Interviewer: The target is Suppressor of fused domain protein, from Actinomycetota.

Target sequence: MATIDLHGFVADLKDHAIDHGFHVHDERHFVETYSLRQLWEIDLHPEAACGGPLDLHVALEADPRVMLGFEEAVMMLEDPFEEPPDIWKLDLFFNWQVPPLPDLPDLLILATELGALGTEVLPVEVSATSTFASVTDAPQQGLQIVGRSSISLAGVFVAREQLCEELDASLKVSQYVLDRANDWGLTES

Starting minibinder: LTVSPYFNGDNPDDFRDPDDYADLFRDLFEEGPPRIFLYYHSRNGNDESRERYREIVREAQRIALEQ

Co-folded model of the target and the binder:
């Protein structure tokens, strides 16, 4: 009985990201034995922007309760090549990481312009933080852009889940951030 | 007890046999409820290192299920 291969899925995702115009420059995997939680991370940037300030952090966390339910469903298949029920999902997070900003952009304008990219397959949220230290005069101002996609474990199991539309969307967001880098003071990172 | 074996994916020569890691994990589980964090990191990508790490993870998961 074949089990779902999330390591293979992430390896394929890296290859697909390269095919979609990204350079993959870092990968990490983490597992904690007591909880059996696993986390895969890859760091990307658009290939044409190598050495720039933008880093895209993609993360997949495997919830052991979801994985166990899916594996039980696979064991119940009458035909081992049959697609299992499509009710188990994991979240794939896309984090656009930029250095601290001297001044924050207007978040409503930012969210509106990101929404205008036509990337509904990968909805993004924007938020900002200001951190003031008691011992320094200068605040640290951070911008967070986070995309979230749901991946189907049944789709992964039958090798149908490739995330092509999500990767195209993430490249559009990455290009938008890079196009705004000068306006945000991020050309030197 | 927290134990965090680190796997440098850019240097496969640093990897020990999966069986050696399996023995280590069994000993740790016998001593009590350990918090073991397996951490893999690679900057340049290496298919051999990734496959060896996957084998070690599979063994760790198998041993954890035996407990």
């Amino acid at each position: 009985m074949a089990t779902i291969d999330l390591h293979g899925f992430v390896a394929d995702l890296k290859d697909h990201a390269i095919d979609h115009g990204f350079h993959v420059h870092d990968e990490r995997h983490f597992v904690e034995t007591y909880s059996l939680r696993q986390l895969w991370e890859i760091d990307l940037h658009p290939e044409a922007a190598c050495g720039g300030p933008l880093d895209l952090h993609v993360a997949l966390e495997a919830d052991p309760r979801v994985m166990l339910g899916f594996e039980e469903a696979v064991m119940m298949l009458e035909d081992p090549f049959e697609e299992p029920p499509d009710i188990w999902k994991l979240d794939l997070f896309f984090n656009w990481q930029v250095p601290p900003l001297p001044d924050l952009p207007d978040l409503l304008i930012l969210a509106t312009e990101l929404g205008a990219l036509g990337t509904e397959v990968l909805p993004v949220e924007v938020s900002a933080t200001s951190t003031f230290a008691s011992v320094t005069d200068a605040p640290q101002q951070g911008l967070q852009i986070v995309g979230r996609s749901s991946i189907s474990l049944a789709g992964v199991f039958v090798a149908r889940e490739q995330l092509c539309e999500e990767l195209d969307a993430s490249l559009k967001v990455s290009q938008y951030v890079l196009d705004r880098a000068n306006d945000w003071g991020l050309t030197e990172s | 007890l927290t134990v965090s074996p680190y796997f440098n994916g850019d240097n496969p020569d640093d990897f020990r046999d999966p069986d050696d890691y399996a023995d280590l994990f069994r000993d740790l589980f016998e001593e009590g409820p350990p918090r073991i964090f397996l951490y893999y990191h690679s900057r340049n990508g290496n298919d051999e290192s990734r496959e060896r790490y996957r084998e070690i993870v599979r063994e760790a998961q198998r041993i954890a299920l035996e407990q």

Designer: Every structure and binding outcome here is a computed prediction, not a measurement.

Interviewer: The first round is p.Ala64Val, in the binder's second helix, where alanine makes no steady target contact. Is affinity likely to rise or fall?

Designer: Likely to rise. Val64 rests against target Thr33 and Tyr34, probably filling space alanine cannot reach. This variant becomes the reference, the best design so far, on which further edits build.

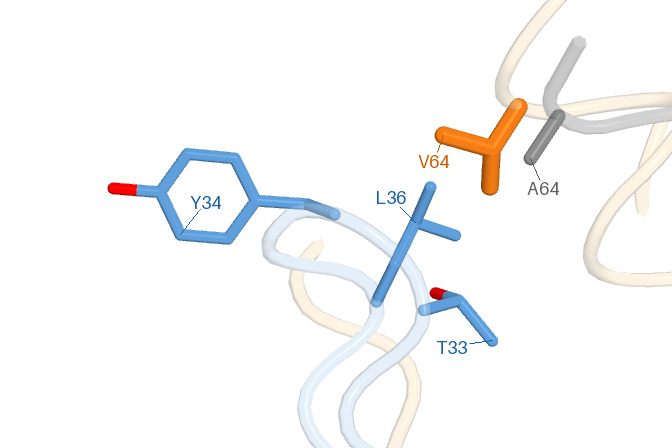
The p.Ala64Val site near target Thr33, Tyr34 and Leu36, with the old side chain gray, the new orange and target residues blue. These views use one predicted model apiece and draw its polar contacts as dashes; a bond that most other predictions lack is treated as absent in the text.

Interviewer: Next, p.Ile36Thr with p.Val64Lys. Binder loop residue Ile36 touches target Thr33 and hydrogen-bonds to it through the backbone; Val64 meets Thr33 and Tyr34. Is this predicted to bind better?

Designer: No, far worse, with no reliable pose. Both edits put polar groups where nonpolar packing seems useful, and either could be responsible. The reference stands.

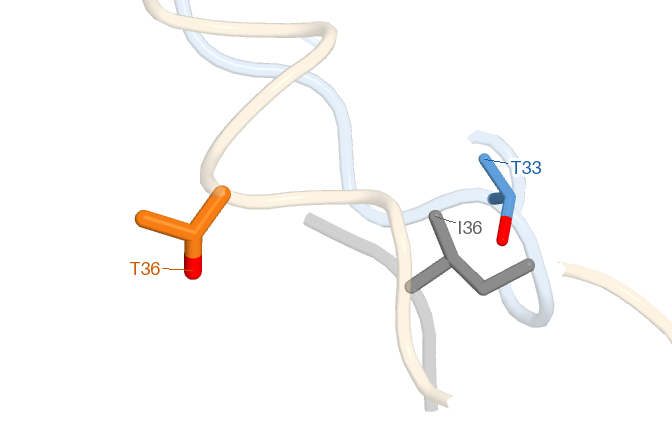
The p.Ile36Thr edit beside target Thr33, overlaid on the earlier pose.

Interviewer: Rate p.Tyr53Phe as positive, negative or null for affinity. This second-helix tyrosine touches target His7 and His29, hydrogen-bonding to the latter.

Designer: Positive, most likely, and it is kept. Phe53 gives up the hydrogen bond and lies against target His29 and Val31, a patch that apparently prefers a wholly nonpolar ring.

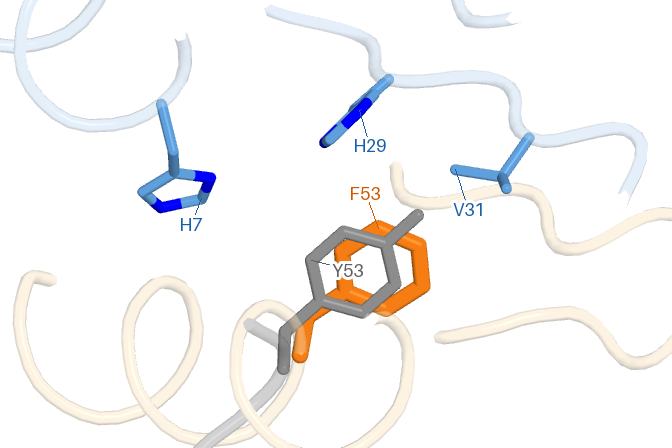
The p.Tyr53Phe edit with target His7, His29 and Val31.

Interviewer: Binder loop residue Arg43 only grazes target His25 and Asp26. Does p.Arg43Pro gain or lose affinity?

Designer: It likely loses a great deal and is dropped. No convincing pose emerges. Arginine contributes little contact, so proline may instead distort the backbone just after the binding strand.

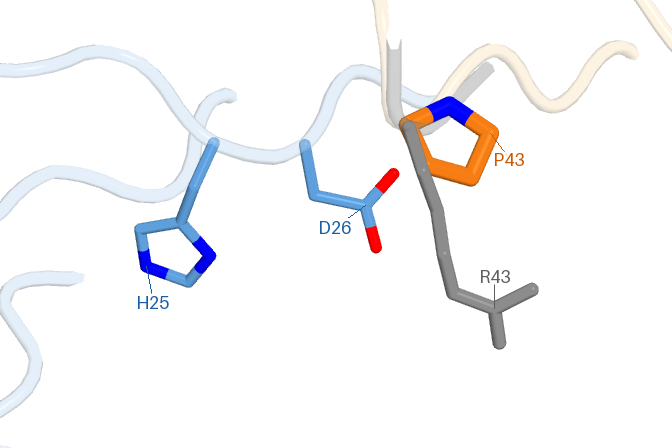
The p.Arg43Pro edit near target His25 and Asp26.

Interviewer: In the binder's second strand, Leu38 pairs backbones with target Val31 and touches Val31 and Thr33. Does p.Leu38Met make a better binder?

Designer: No, it is predicted worse, so leucine stays. Methionine preserves the Val31 interactions but loses Thr33, suggesting that leucine's branched end fits better.

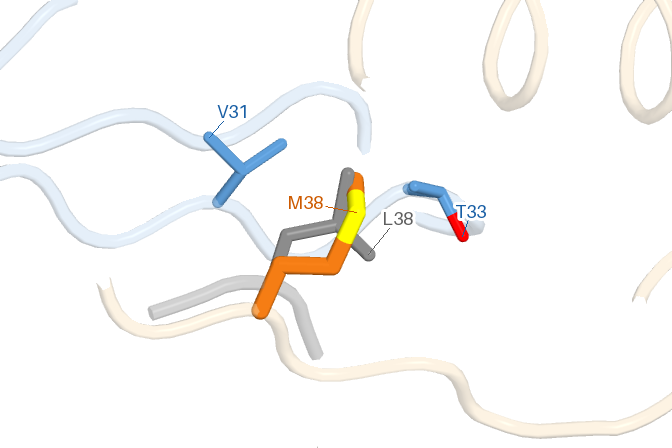
The p.Leu38Met edit with target Val31 and Thr33.

Interviewer: On that strand, Tyr39 lies against target Arg28 and Phe30, while His41 touches target Asp26 and Arg28 and hydrogen-bonds to Asp26. How do you rate p.Tyr39Val with p.His41Lys?

Designer: Strongly negative, most likely, and neither is kept. There is no dependable pose. Losing the tyrosine's broad ring could be costly, but its effect cannot be separated from the lysine's.

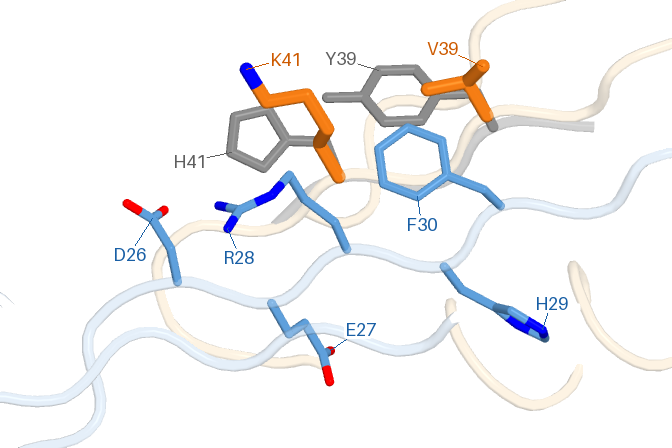
The p.Tyr39Val and p.His41Lys edits along target Asp26 through Phe30.

Interviewer: Assess p.His41Arg with p.Arg54Asp. His41 has those same contacts; Arg54, in the binder's second helix, forms a salt bridge with target Asp5 and touches His7.

Designer: Likely to gain affinity, giving a new reference. Arg41 forms a salt bridge with target Asp26, though it lies against the like-charged Arg28. Asp54 trades the Asp5 bridge for a hydrogen bond to His7. Binder Arg50 also gains a hydrogen bond to target His29, while binder Tyr40 leaves target Glu27. The new polar pairings may explain the gain, but neither edit can claim it alone.

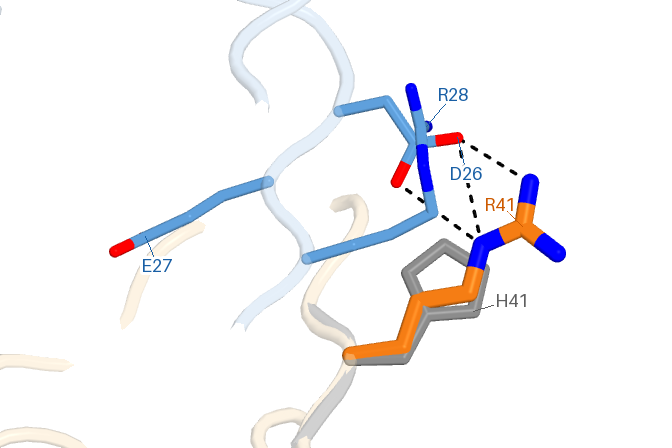
The p.His41Arg edit with target Asp26, Glu27 and Arg28.

Interviewer: Binder Phe53 covers target His29 and Val31. Is p.Phe53Gln predicted to improve binding?

Designer: No, it is predicted far worse, without a trustworthy pose. A flexible polar amide probably cannot replace the ring's packing. Phenylalanine remains.

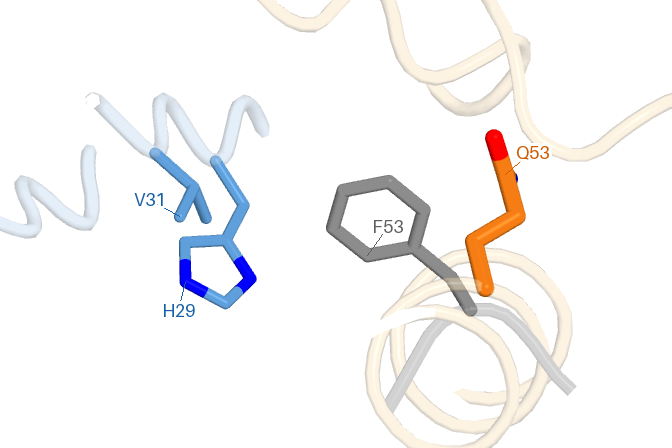
The p.Phe53Gln edit near target His29 and Val31, overlaid on the earlier pose.

Interviewer: Rate p.Phe37Tyr, where the binder's strand phenylalanine touches target Glu32.

Designer: Null, most likely, so the reference is unchanged. Tyrosine touches target Phe30 as well as Glu32, but the two rings seem to serve about equally.

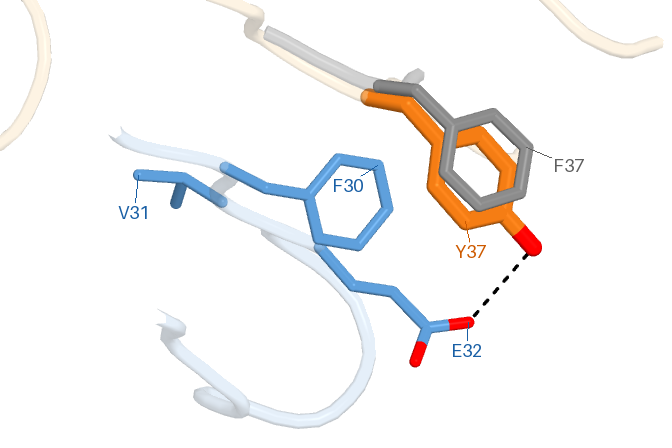
The p.Phe37Tyr edit with target Phe30, Val31 and Glu32.

Interviewer: Pro18, in the binder's first helix, has no lasting target contact. Gain or loss for p.Pro18Leu?

Designer: Likely neither; affinity probably holds. Leucine makes no lasting contact either, presumably being too far from the interface, and is not carried forward.

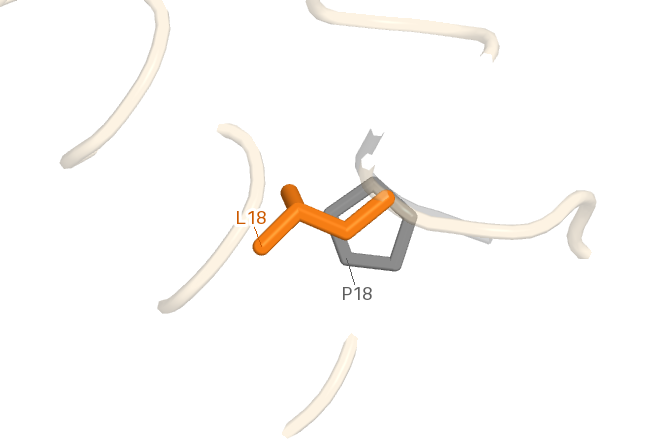
The p.Pro18Leu edit, with no target residue close enough to draw.

Interviewer: This round pairs p.Phe37Asn with p.Ser42Asn on the binder's strand. Phe37 touches target Glu32, and Ser42 pairs backbones with target Glu27. A better binder?

Designer: Yes, predicted better, and both join the reference. Asn37 touches target Phe30 and hydrogen-bonds to Tyr34, while Asn42 keeps the backbone pairing. Binder Arg43 now meets target Asp26, and binder Leu38 loses its packing against target Val31. The bond to Tyr34 plausibly helps, although neither edit is tested alone.

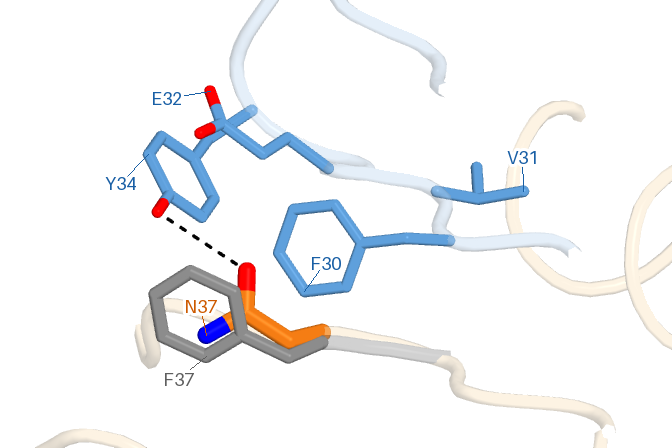
The p.Phe37Asn edit with target Phe30, Val31, Glu32 and Tyr34.

Interviewer: Binder Asp54 hydrogen-bonds to target His7. Is p.Asp54Tyr positive, negative or null?

Designer: Negative, most likely, so aspartate stays. Tyr54 lies against target His7 and His29. Binder Arg50 switches its hydrogen bonding from His29 to His7, and binder Asn37 loses its bond to target Tyr34. The bulky ring may disturb a favorable polar arrangement.

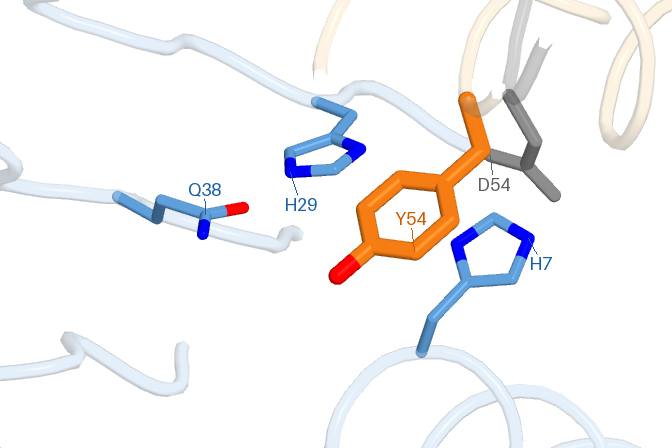
The p.Asp54Tyr edit with target His7, His29 and Gln38.

Interviewer: Assess p.Ile36Tyr with p.Tyr39Leu. Binder Ile36 holds target Thr33 through packing and backbone bonds; binder Tyr39 covers target Arg28 and Phe30.

Designer: A large loss of affinity is likely, and both are dropped. With no reliable pose, I can only suggest crowding at position 36, the missing ring at 39, or both.

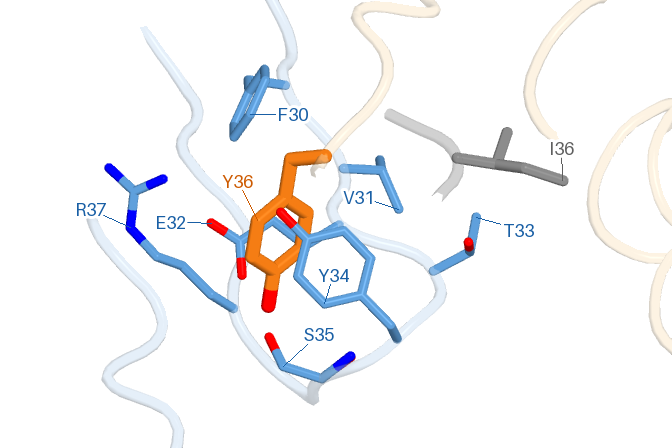
The p.Ile36Tyr edit near target Glu32, Thr33 and Tyr34, overlaid on the earlier pose.

Interviewer: Binder loop residue Arg35 touches target Tyr34. Binder Leu38 still pairs with target Val31 and touches Thr33. Does p.Arg35Ile with p.Leu38Thr bind better?

Designer: No, it is predicted far worse, and the reference holds. No clear pose forms. Threonine may be too short and polar to replace leucine, though removing the arginine could also matter.

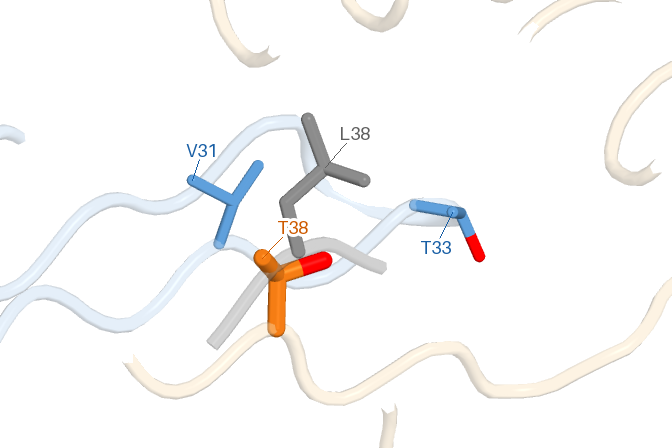
The p.Leu38Thr edit with target Val31 and Thr33.

Interviewer: Rate p.Arg35Trp with p.Ile36Leu, at the loop positions touching target Tyr34 and Thr33, respectively.

Designer: Strongly negative, most likely; neither is kept. Trp35 only brushes target Glu32 and Tyr34, Leu36 preserves the Thr33 contacts, and binder Asn37 loses its bond to Tyr34. A poorer fit around Tyr34 may contribute, but the contacts do not fully explain so large a drop.

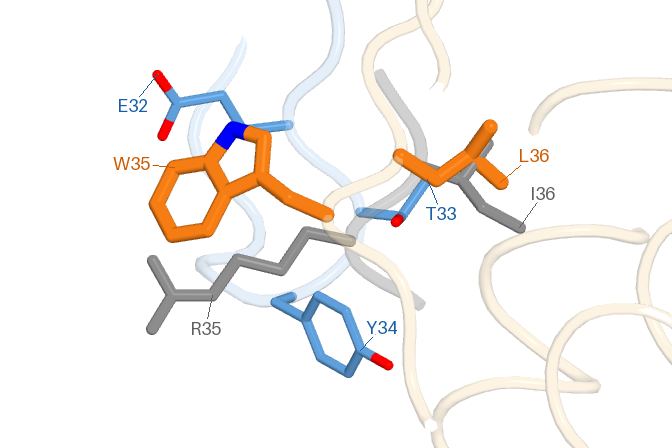
The p.Arg35Trp and p.Ile36Leu edits with target Glu32, Thr33 and Tyr34.

Interviewer: Next, p.Leu38Val with p.Asp54Asn. Leucine meets target Val31 and Thr33, and aspartate bonds to target His7. Gain or loss?

Designer: Likely a large loss, with no credible pose, so both are discarded. Valine shortens the nonpolar side chain and asparagine removes a charge; either might weaken the interface.

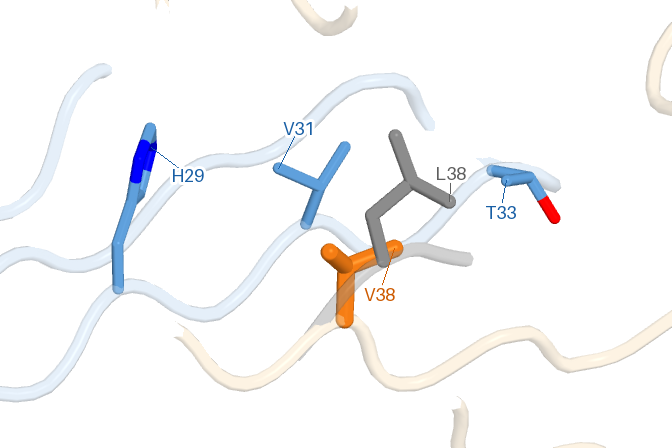
The p.Leu38Val edit with target His29, Val31 and Thr33.

Interviewer: Val57, in the binder's second helix, touches target Val31. Is p.Val57Trp the better binder?

Designer: No, predicted far worse, so valine stays. Tryptophan reaches target His29, Val31 and Gln38, and binder Gln61 meets target Leu36, but binder Asn37 loses its bond to target Tyr34. Despite the added contacts, the large ring may shift the helix and strain the fit.

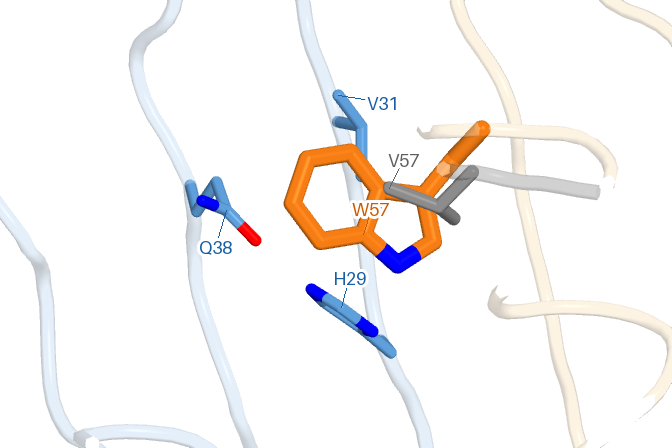
The p.Val57Trp edit with target His29, Val31 and Gln38.

Interviewer: Which design is best overall?

Designer: The one carrying p.Phe37Asn, p.His41Arg, p.Ser42Asn, p.Tyr53Phe, p.Arg54Asp and p.Ala64Val. It is predicted to bind far better than the start, with a confidently modelled interface.

Its sequence: LTVSPYFNGDNPDDFRDPDDYADLFRDLFEEGPPRINLYYRNRNGNDESRERFDEIVREAQRIVLEQ

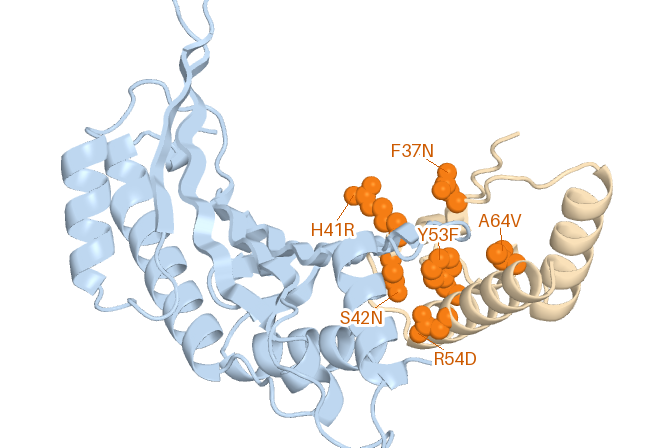
The whole final complex, with the target pale blue, the binder pale orange and side chains differing from the start as orange spheres.

Interviewer: What does this target want from a binder?

Designer: The predictions favor backbone pairing from binder positions 36, 38, 40 and 42 to target Thr33, Val31, His29 and Glu27. Along that stretch, they favor Ile36 and Leu38 against target Thr33, and Tyr39 over target Arg28 and Phe30. The binder's helix adds well-sized nonpolar groups: Phe53 and Val57 against target Val31, and Val64 against Thr33.

Polar partners surround these. Binder Asn37, Arg41, Arg50 and Asp54 pair with target Tyr34, Asp26, Glu27 and His7, respectively, although the gains involving 37, 41 and 54 come from paired edits.

The predictions argue against methionine at binder position 38, proline at 43, glutamine at 53, and large rings at 54 or 57. Changes at 35, 36 and 39 also deserve caution, since every pair of edits involving them is predicted to bind far worse.